The target was a beta-lactamase hydrolase-like, phosphatase-like domain-containing protein from an unclassified Oleiphilus.

Target sequence: MDTKKLADNYVVSAQITVDDLDQIAAEGYELLVCNRPDDEAEGQTPFAEIEARAKELGLQVANLPFSGGQLKEEQVLEFASLMRQNLKTFAYCRTGNRCSIIWEESKKLS

Starting nanobody, numbered sequentially along the chain: QVQLVETGGGLVQAGGSLRLSCAASGNIISINVLGWYRQAPGKQRELVAAIDSDGLTTYADSVQGRFTISRDNAKNAVYLQMNSLTPEDTAVYFCNALEIPRSRGSAFEKYWGQGTQVTVSS

A model of the two together, with the target as the first chain:
Amino acid sequence: MDTKKLADNYVVSAQITVDDLDQIAAEGYELLVCNRPDDEAEGQTPFAEIEARAKELGLQVANLPFSGGQLKEEQVLEFASLMRQNLKTFAYCRTGNRCSIIWEESKKLS
Amino acid sequence: QVQLVETGGGLVQAGGSLRLSCAASGNIISINVLGWYRQAPGKQRELVAAIDSDGLTTYADSVQGRFTISRDNAKNAVYLQMNSLTPEDTAVYFCNALEIPRSRGSAFEKYWGQGTQVTVSS
């Protein structure tokens, strides 16, 4: 997995596979966030498959997808609400960049 | 399963006021974000206002200062006070809820109401 830690409880990642979720759960993550719309690339693992496996492993799952440059103010509010849970969070999109952008924007609300 | 029901829509003259209400019912766990969206004929649905469980709000620029969102967490209800209405505010207004699951292994759920018509005559 290609990851970057932005805070004690927030790690961002490039696209993951279903198999990566076993390691994510074993590392003690509690919340999985997807910021990537389905069907951006050929062969992209669908969110539904990631969601199904994450639920089996006991993770909370949030699907907050947006395309580059298309982040909406209500999505920032929704993400900020997730972050106030103070859960150990693993977020992914294509490269992790969208996950970083929404996180930075959510800090402006507090 | 959460059901959202909007009330308070109707016909009003320009410069007038309306208060919209939306209540959640059914198997409610925890509602984190409540909001109002609107869709005018031939336009895309757009955010009007949203409010989280701590009372943090966001408003569309076009309604800032005229509309006020509020919520009653005990009733899982959200309200929209709409003042200084103009014909451009004519739309179907939809209630929206984001529910965070209370048990591990669950996903966030978004719910939409059926909508309520607001018509502002000149």

All structures here were modeled, so every effect on binding is a prediction rather than a measurement.

The first step, S103G in CDR3, had a neutral predicted effect. The serine had made no consistent contact, and the glycine only grazed the target's Gln60, so the starting design remained the current lead.

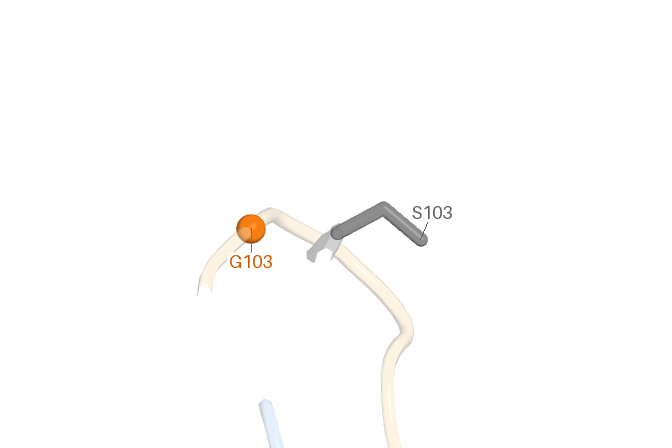
S103G, with no target residue near enough to draw; close-ups show the old side chain in gray, the new in orange and target residues in blue. These views use one predicted model apiece and draw its polar contacts as dashes; the discussion ignores those that don't recur across predictions.

R104L/F108Y, also in CDR3, was expected to give a weaker binder and was dropped. Arg104 had rested against the target's Gly58, while Phe108 had made a backbone hydrogen bond to the target's Val61 and covered Ala62 and Leu82. The variant could not be placed reliably, leaving the responsible replacement unknown.

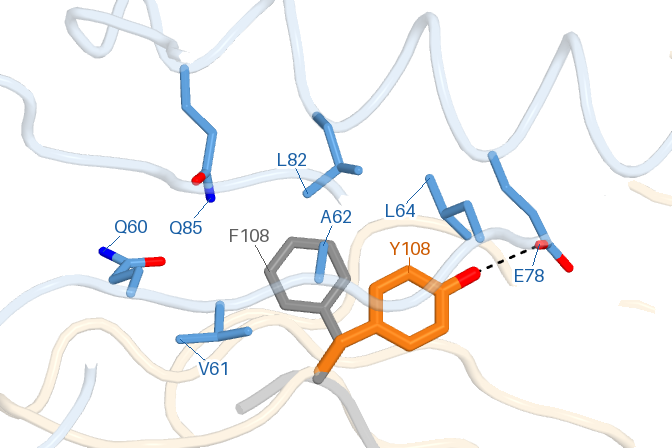
F108Y amid target residues including Val61, Ala62 and Leu82.

For I28T/S53I, in CDR1 and CDR2, the predicted effect was positive, and the pair was kept. Neither position touched the target consistently before or after, so the contacts did not explain the gain.

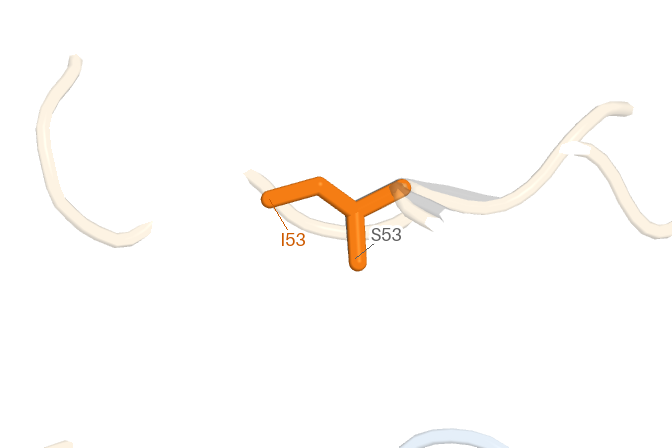
S53I, with no target residue within drawing range.

T58V in CDR2 was expected to make a stronger binder and joined the current lead. The threonine had hydrogen-bonded to the target's Glu73; valine, similar in shape but with a methyl for the hydroxyl, lay against both Glu73 and Leu77. Nonpolar contact with this helix was apparently worth more than the hydrogen bond.

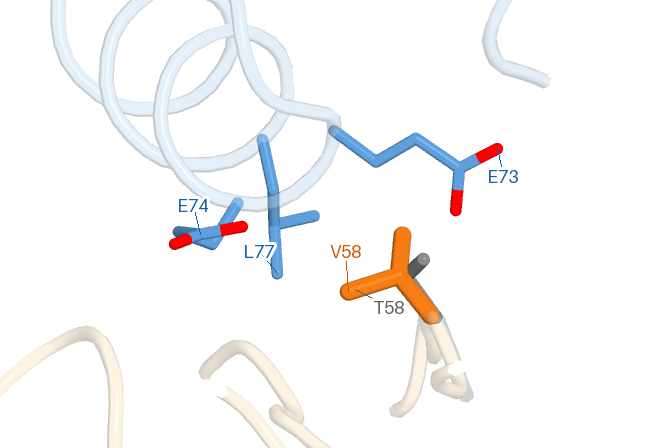
T58V beside the target's Glu73, Glu74 and Leu77.

Next came V33I in CDR1, with a positive predicted effect, and it too was retained. Valine had reached the target's Glu78, and the longer isoleucine added Leu77, plausibly filling space along the same helix. CDR3 also shifted: Gly105 moved its backbone bonding from the target's Gly58 and Leu59 to Val61, and Ser106 found a hydrogen bond to the target's Lys55.

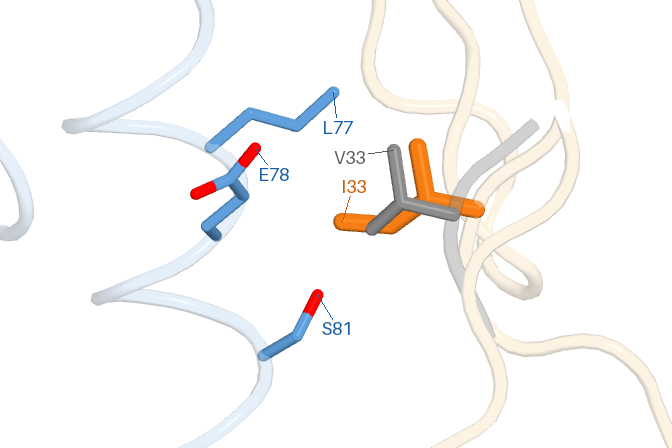
V33I with the target's Leu77, Glu78 and Ser81.

The predicted effect of A50F/D54T in CDR2 was strongly negative, and both were discarded. Ala50 had just brushed the target's Leu77, whereas phenylalanine pressed against Glu74, Leu77 and Glu78. Thr54 still touched the target's Arg84 but could not form the aspartate's salt bridge. Crowding by the ring, the lost charge pair or both could have been responsible.

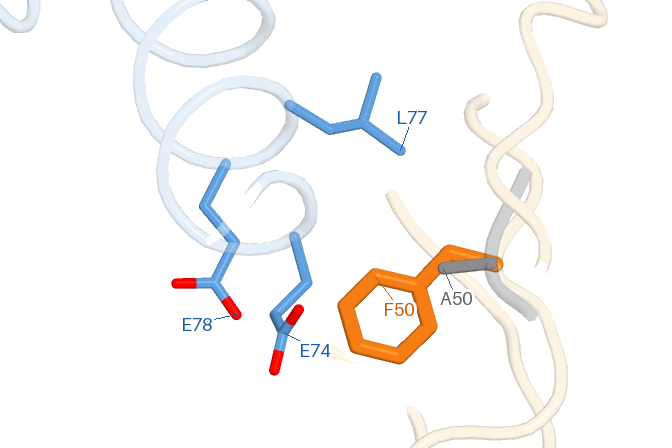
A50F facing the target's Glu74, Leu77 and Glu78.

With S106E in CDR3, the design was expected to be a weaker binder, so serine stayed. Glutamate might have paired with the target's Lys55, but it lost the serine's hydrogen bond and found no steady partner. The binder's Gly105 and Ala107 also lost their backbone bonds to the target's Val61, suggesting that the longer, charged side chain unsettled the loop.

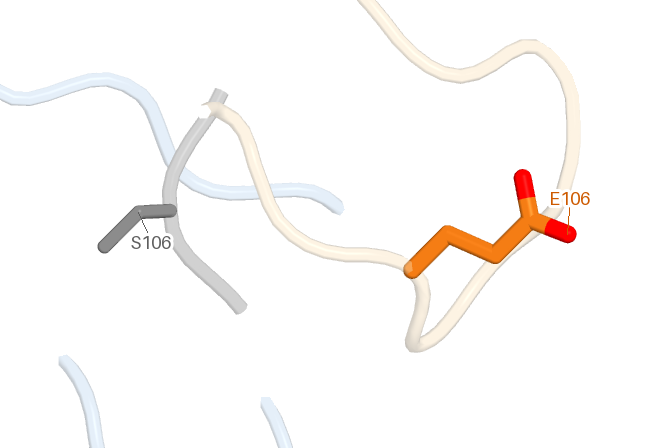
S106E, with the old binder laid onto the new pose and no target residue close enough to show.

G105A/F108L left predicted binding essentially unchanged and was not adopted. Ala105 kept the backbone bond to the target's Val61 and added contact with Lys55. In the current lead, Phe108 lay against the target's Glu78 and Leu82; leucine instead met Ala62, Leu64 and Leu82. Lost contacts at the binder's Arg104 and Ala107 may have offset any benefit.

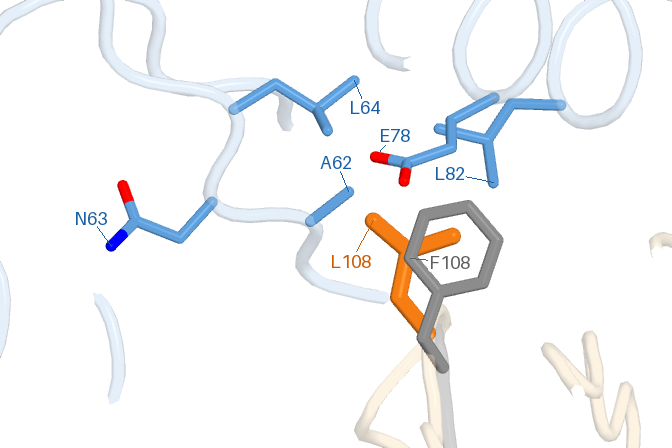
F108L among target residues including Ala62, Leu64 and Leu82.

The predicted effect of L98H in CDR3 was neutral, and leucine was retained. Histidine preserved the contact with the target's Glu78 and added a hydrogen bond to it, but framework Leu47 lost touch with the target's Glu74. The new bond may only have repaid the cost of taking polar groups out of water.

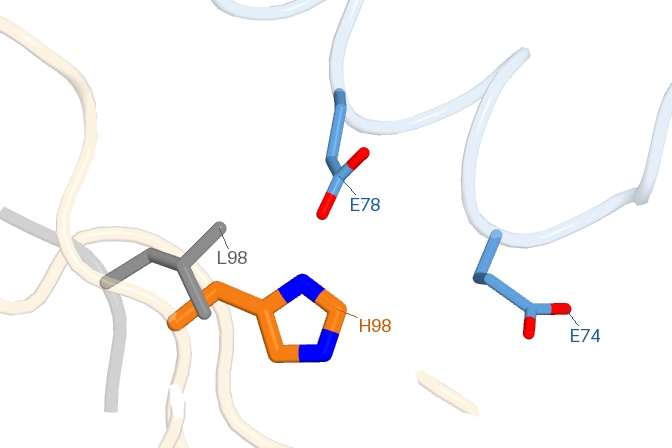
L98H near the target's Glu74 and Glu78.

V58T restored the original CDR2 threonine, was expected to give a much weaker binder and was rejected. Thr58 touched the target's Leu77 but lost the valine's contact with Glu73, without recovering its earlier hydrogen bond. This reinforced the inference that a nonpolar side chain suited the spot.

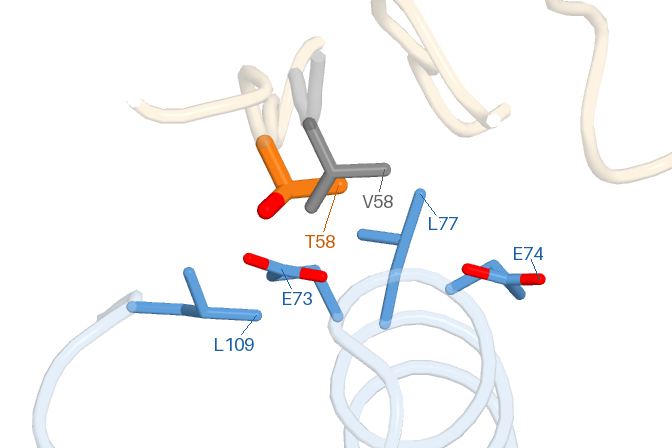
V58T with the target's Glu73, Glu74, Leu77 and Leu109.

V58T/A107V had a negative predicted effect and was set aside. Thr58 again touched only the target's Leu77. In CDR3, Ala107 had lain along the target's Gln60 and Ala62 with a backbone bond to Val61; valine lost that bond and leaned against Glu51 and Val61. Since V58T alone had fared worse still, the loss could not be pinned on Val107.

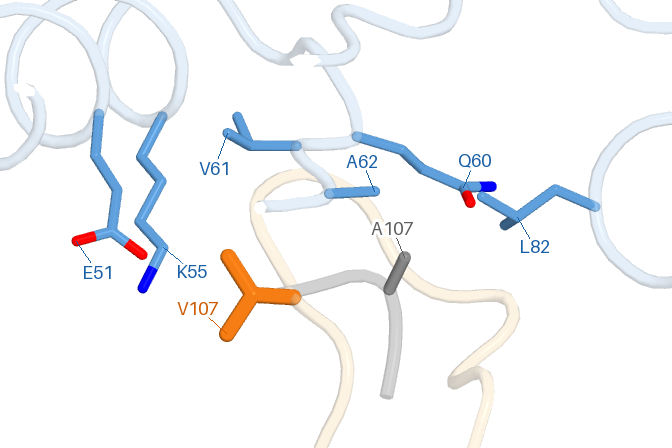
A107V beside target residues including Glu51, Gln60, Val61 and Ala62.

A107T on its own was expected to yield a weaker binder, and alanine stayed. Threonine hydrogen-bonded to the target's Glu51 and touched Val61, but gave up the alanine's backbone bond and its contacts with Gln60 and Ala62. The branched side chain probably altered how the loop lay along this target strand.

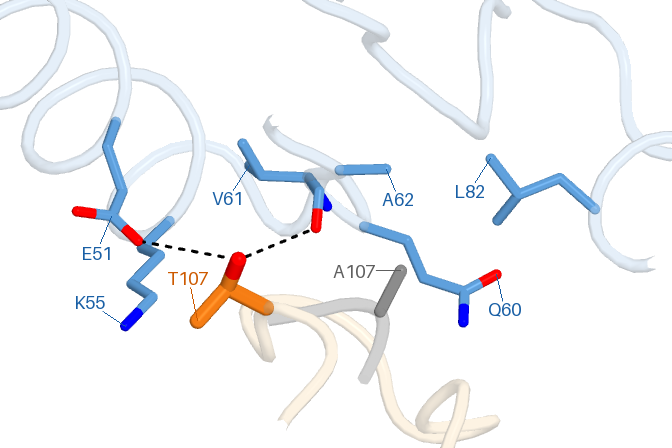
A107T with target residues including Glu51, Val61 and Ala62.

For S103G/F108M, the predicted effect was strongly positive, and this variant became the current lead. Gly103 again only skimmed the target's Gln60. Met108 gave up the phenylalanine's contact with the target's Glu78, settled against Ala62, Leu64 and Leu82, and made a backbone bond to Val61. An unfavorable approach between the binder's Asp61 and the target's Glu73 also disappeared.

A flexible methionine may have fitted the hydrophobic patch while letting the backbone pair, something the earlier leucine had not done at this position. However, F108M was never tried alone, and S103G had been neutral only in the starting design, so the credit belonged to the pair.

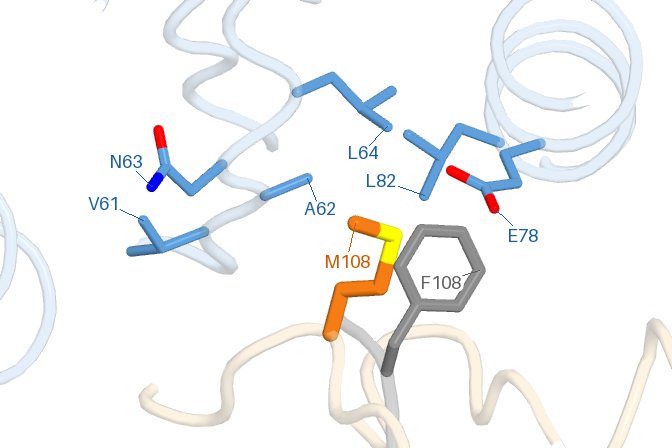
F108M among target residues including Val61, Ala62, Leu64 and Leu82.

L56V in CDR2 made no appreciable predicted difference and was not kept. The shorter valine held on to the target's Leu77 but no longer reached Leu109, suggesting that the latter contact contributed little.

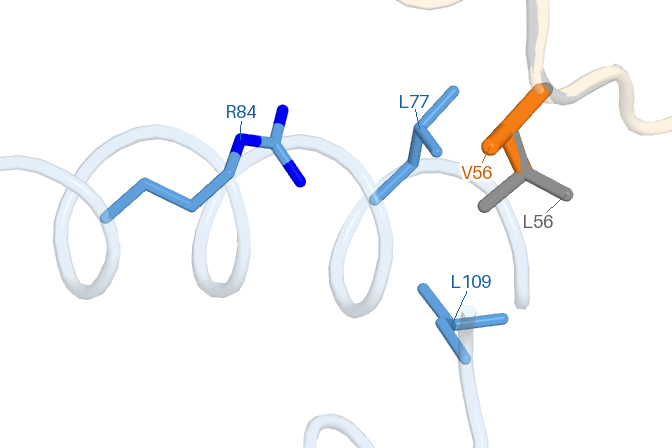
L56V with the target's Leu77, Arg84 and Leu109.

R102L in CDR3 was expected to produce a far weaker binder and was discarded. Neither side chain engaged the target steadily, so direct contacts offered no explanation. Nearby, the binder's Ile100 lost the target's Gln85, and Pro101 lost Gln60 and Leu82, hinting that the arginine helped maintain the loop's shape.

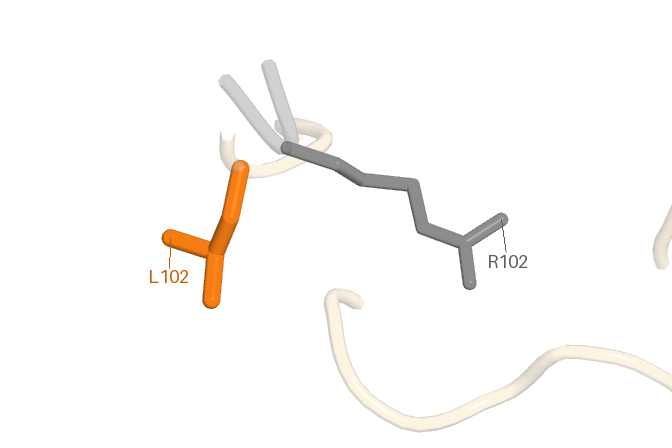
R102L, with no target residue near enough to appear.

A107Y had a strongly negative predicted effect and was not carried forward. Alanine in the current lead touched the target's Val61, whereas tyrosine reached toward Glu51 and Lys55 on a neighboring helix. The distant binder residue Val58 changed partners too, as though the bulky ring had shifted the whole nanobody.

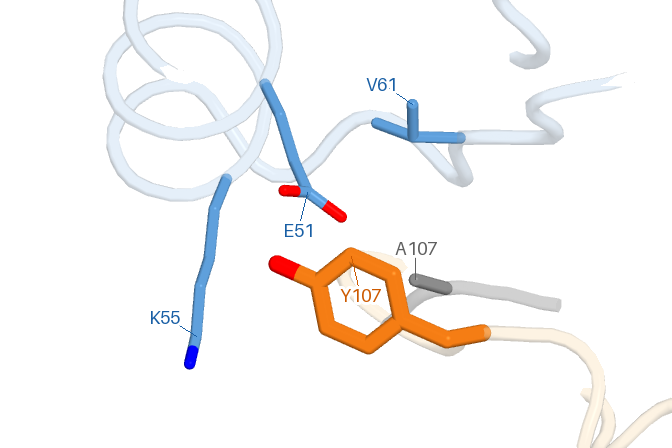
A107Y beside the target's Glu51, Lys55 and Val61.

The best design overall carried I28T/V33I/S53I/T58V/S103G/F108M. Its interface was modeled with confidence, and it was expected to be a far stronger binder than the starting nanobody.

Final sequence: QVQLVETGGGLVQAGGSLRLSCAASGNTISINILGWYRQAPGKQRELVAAIDIDGLTVYADSVQGRFTISRDNAKNAVYLQMNSLTPEDTAVYFCNALEIPRGRGSAMEKYWGQGTQVTVSS

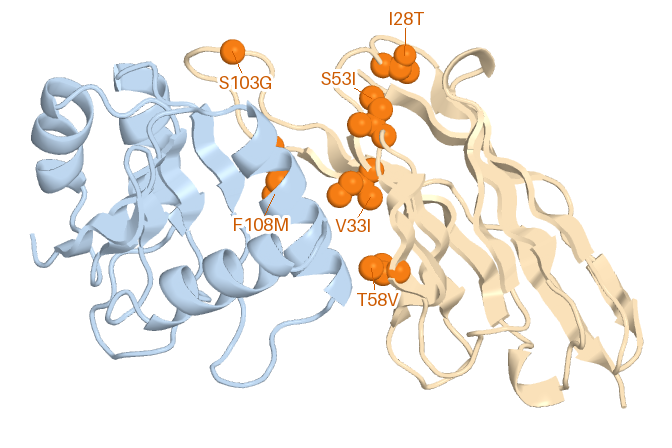
The final complex, with the target in pale blue, the binder in pale orange and side chains that differ from the start as orange spheres.

The predictions favored nonpolar side chains against the target helix running from Glu73 to Gln85: isoleucine at binder position 33, valine rather than threonine at 58, and leucine or valine at 56. Leu47, Leu98 and Ile100 extended that surface. The binder's Asp52 and Asp54 paired with the target's Arg84, and its Lys110 with Glu78, although none of these salt bridges was tested in isolation.

In CDR3, the models favored backbone pairing along the target's Gly58 to Val61, with small residues at binder positions 105 to 107. Met108, introduced alongside Gly103, covered the target's Ala62, Leu64 and Leu82, and Arg102 was worth keeping despite its lack of steady contact. The predictions argued against glutamate at 106, threonine or tyrosine at 107, leucine at 102, and the pairs A50F/D54T and R104L/F108Y. New side-chain hydrogen bonds from positions 98 and 107 to the target's glutamates brought no predicted gain.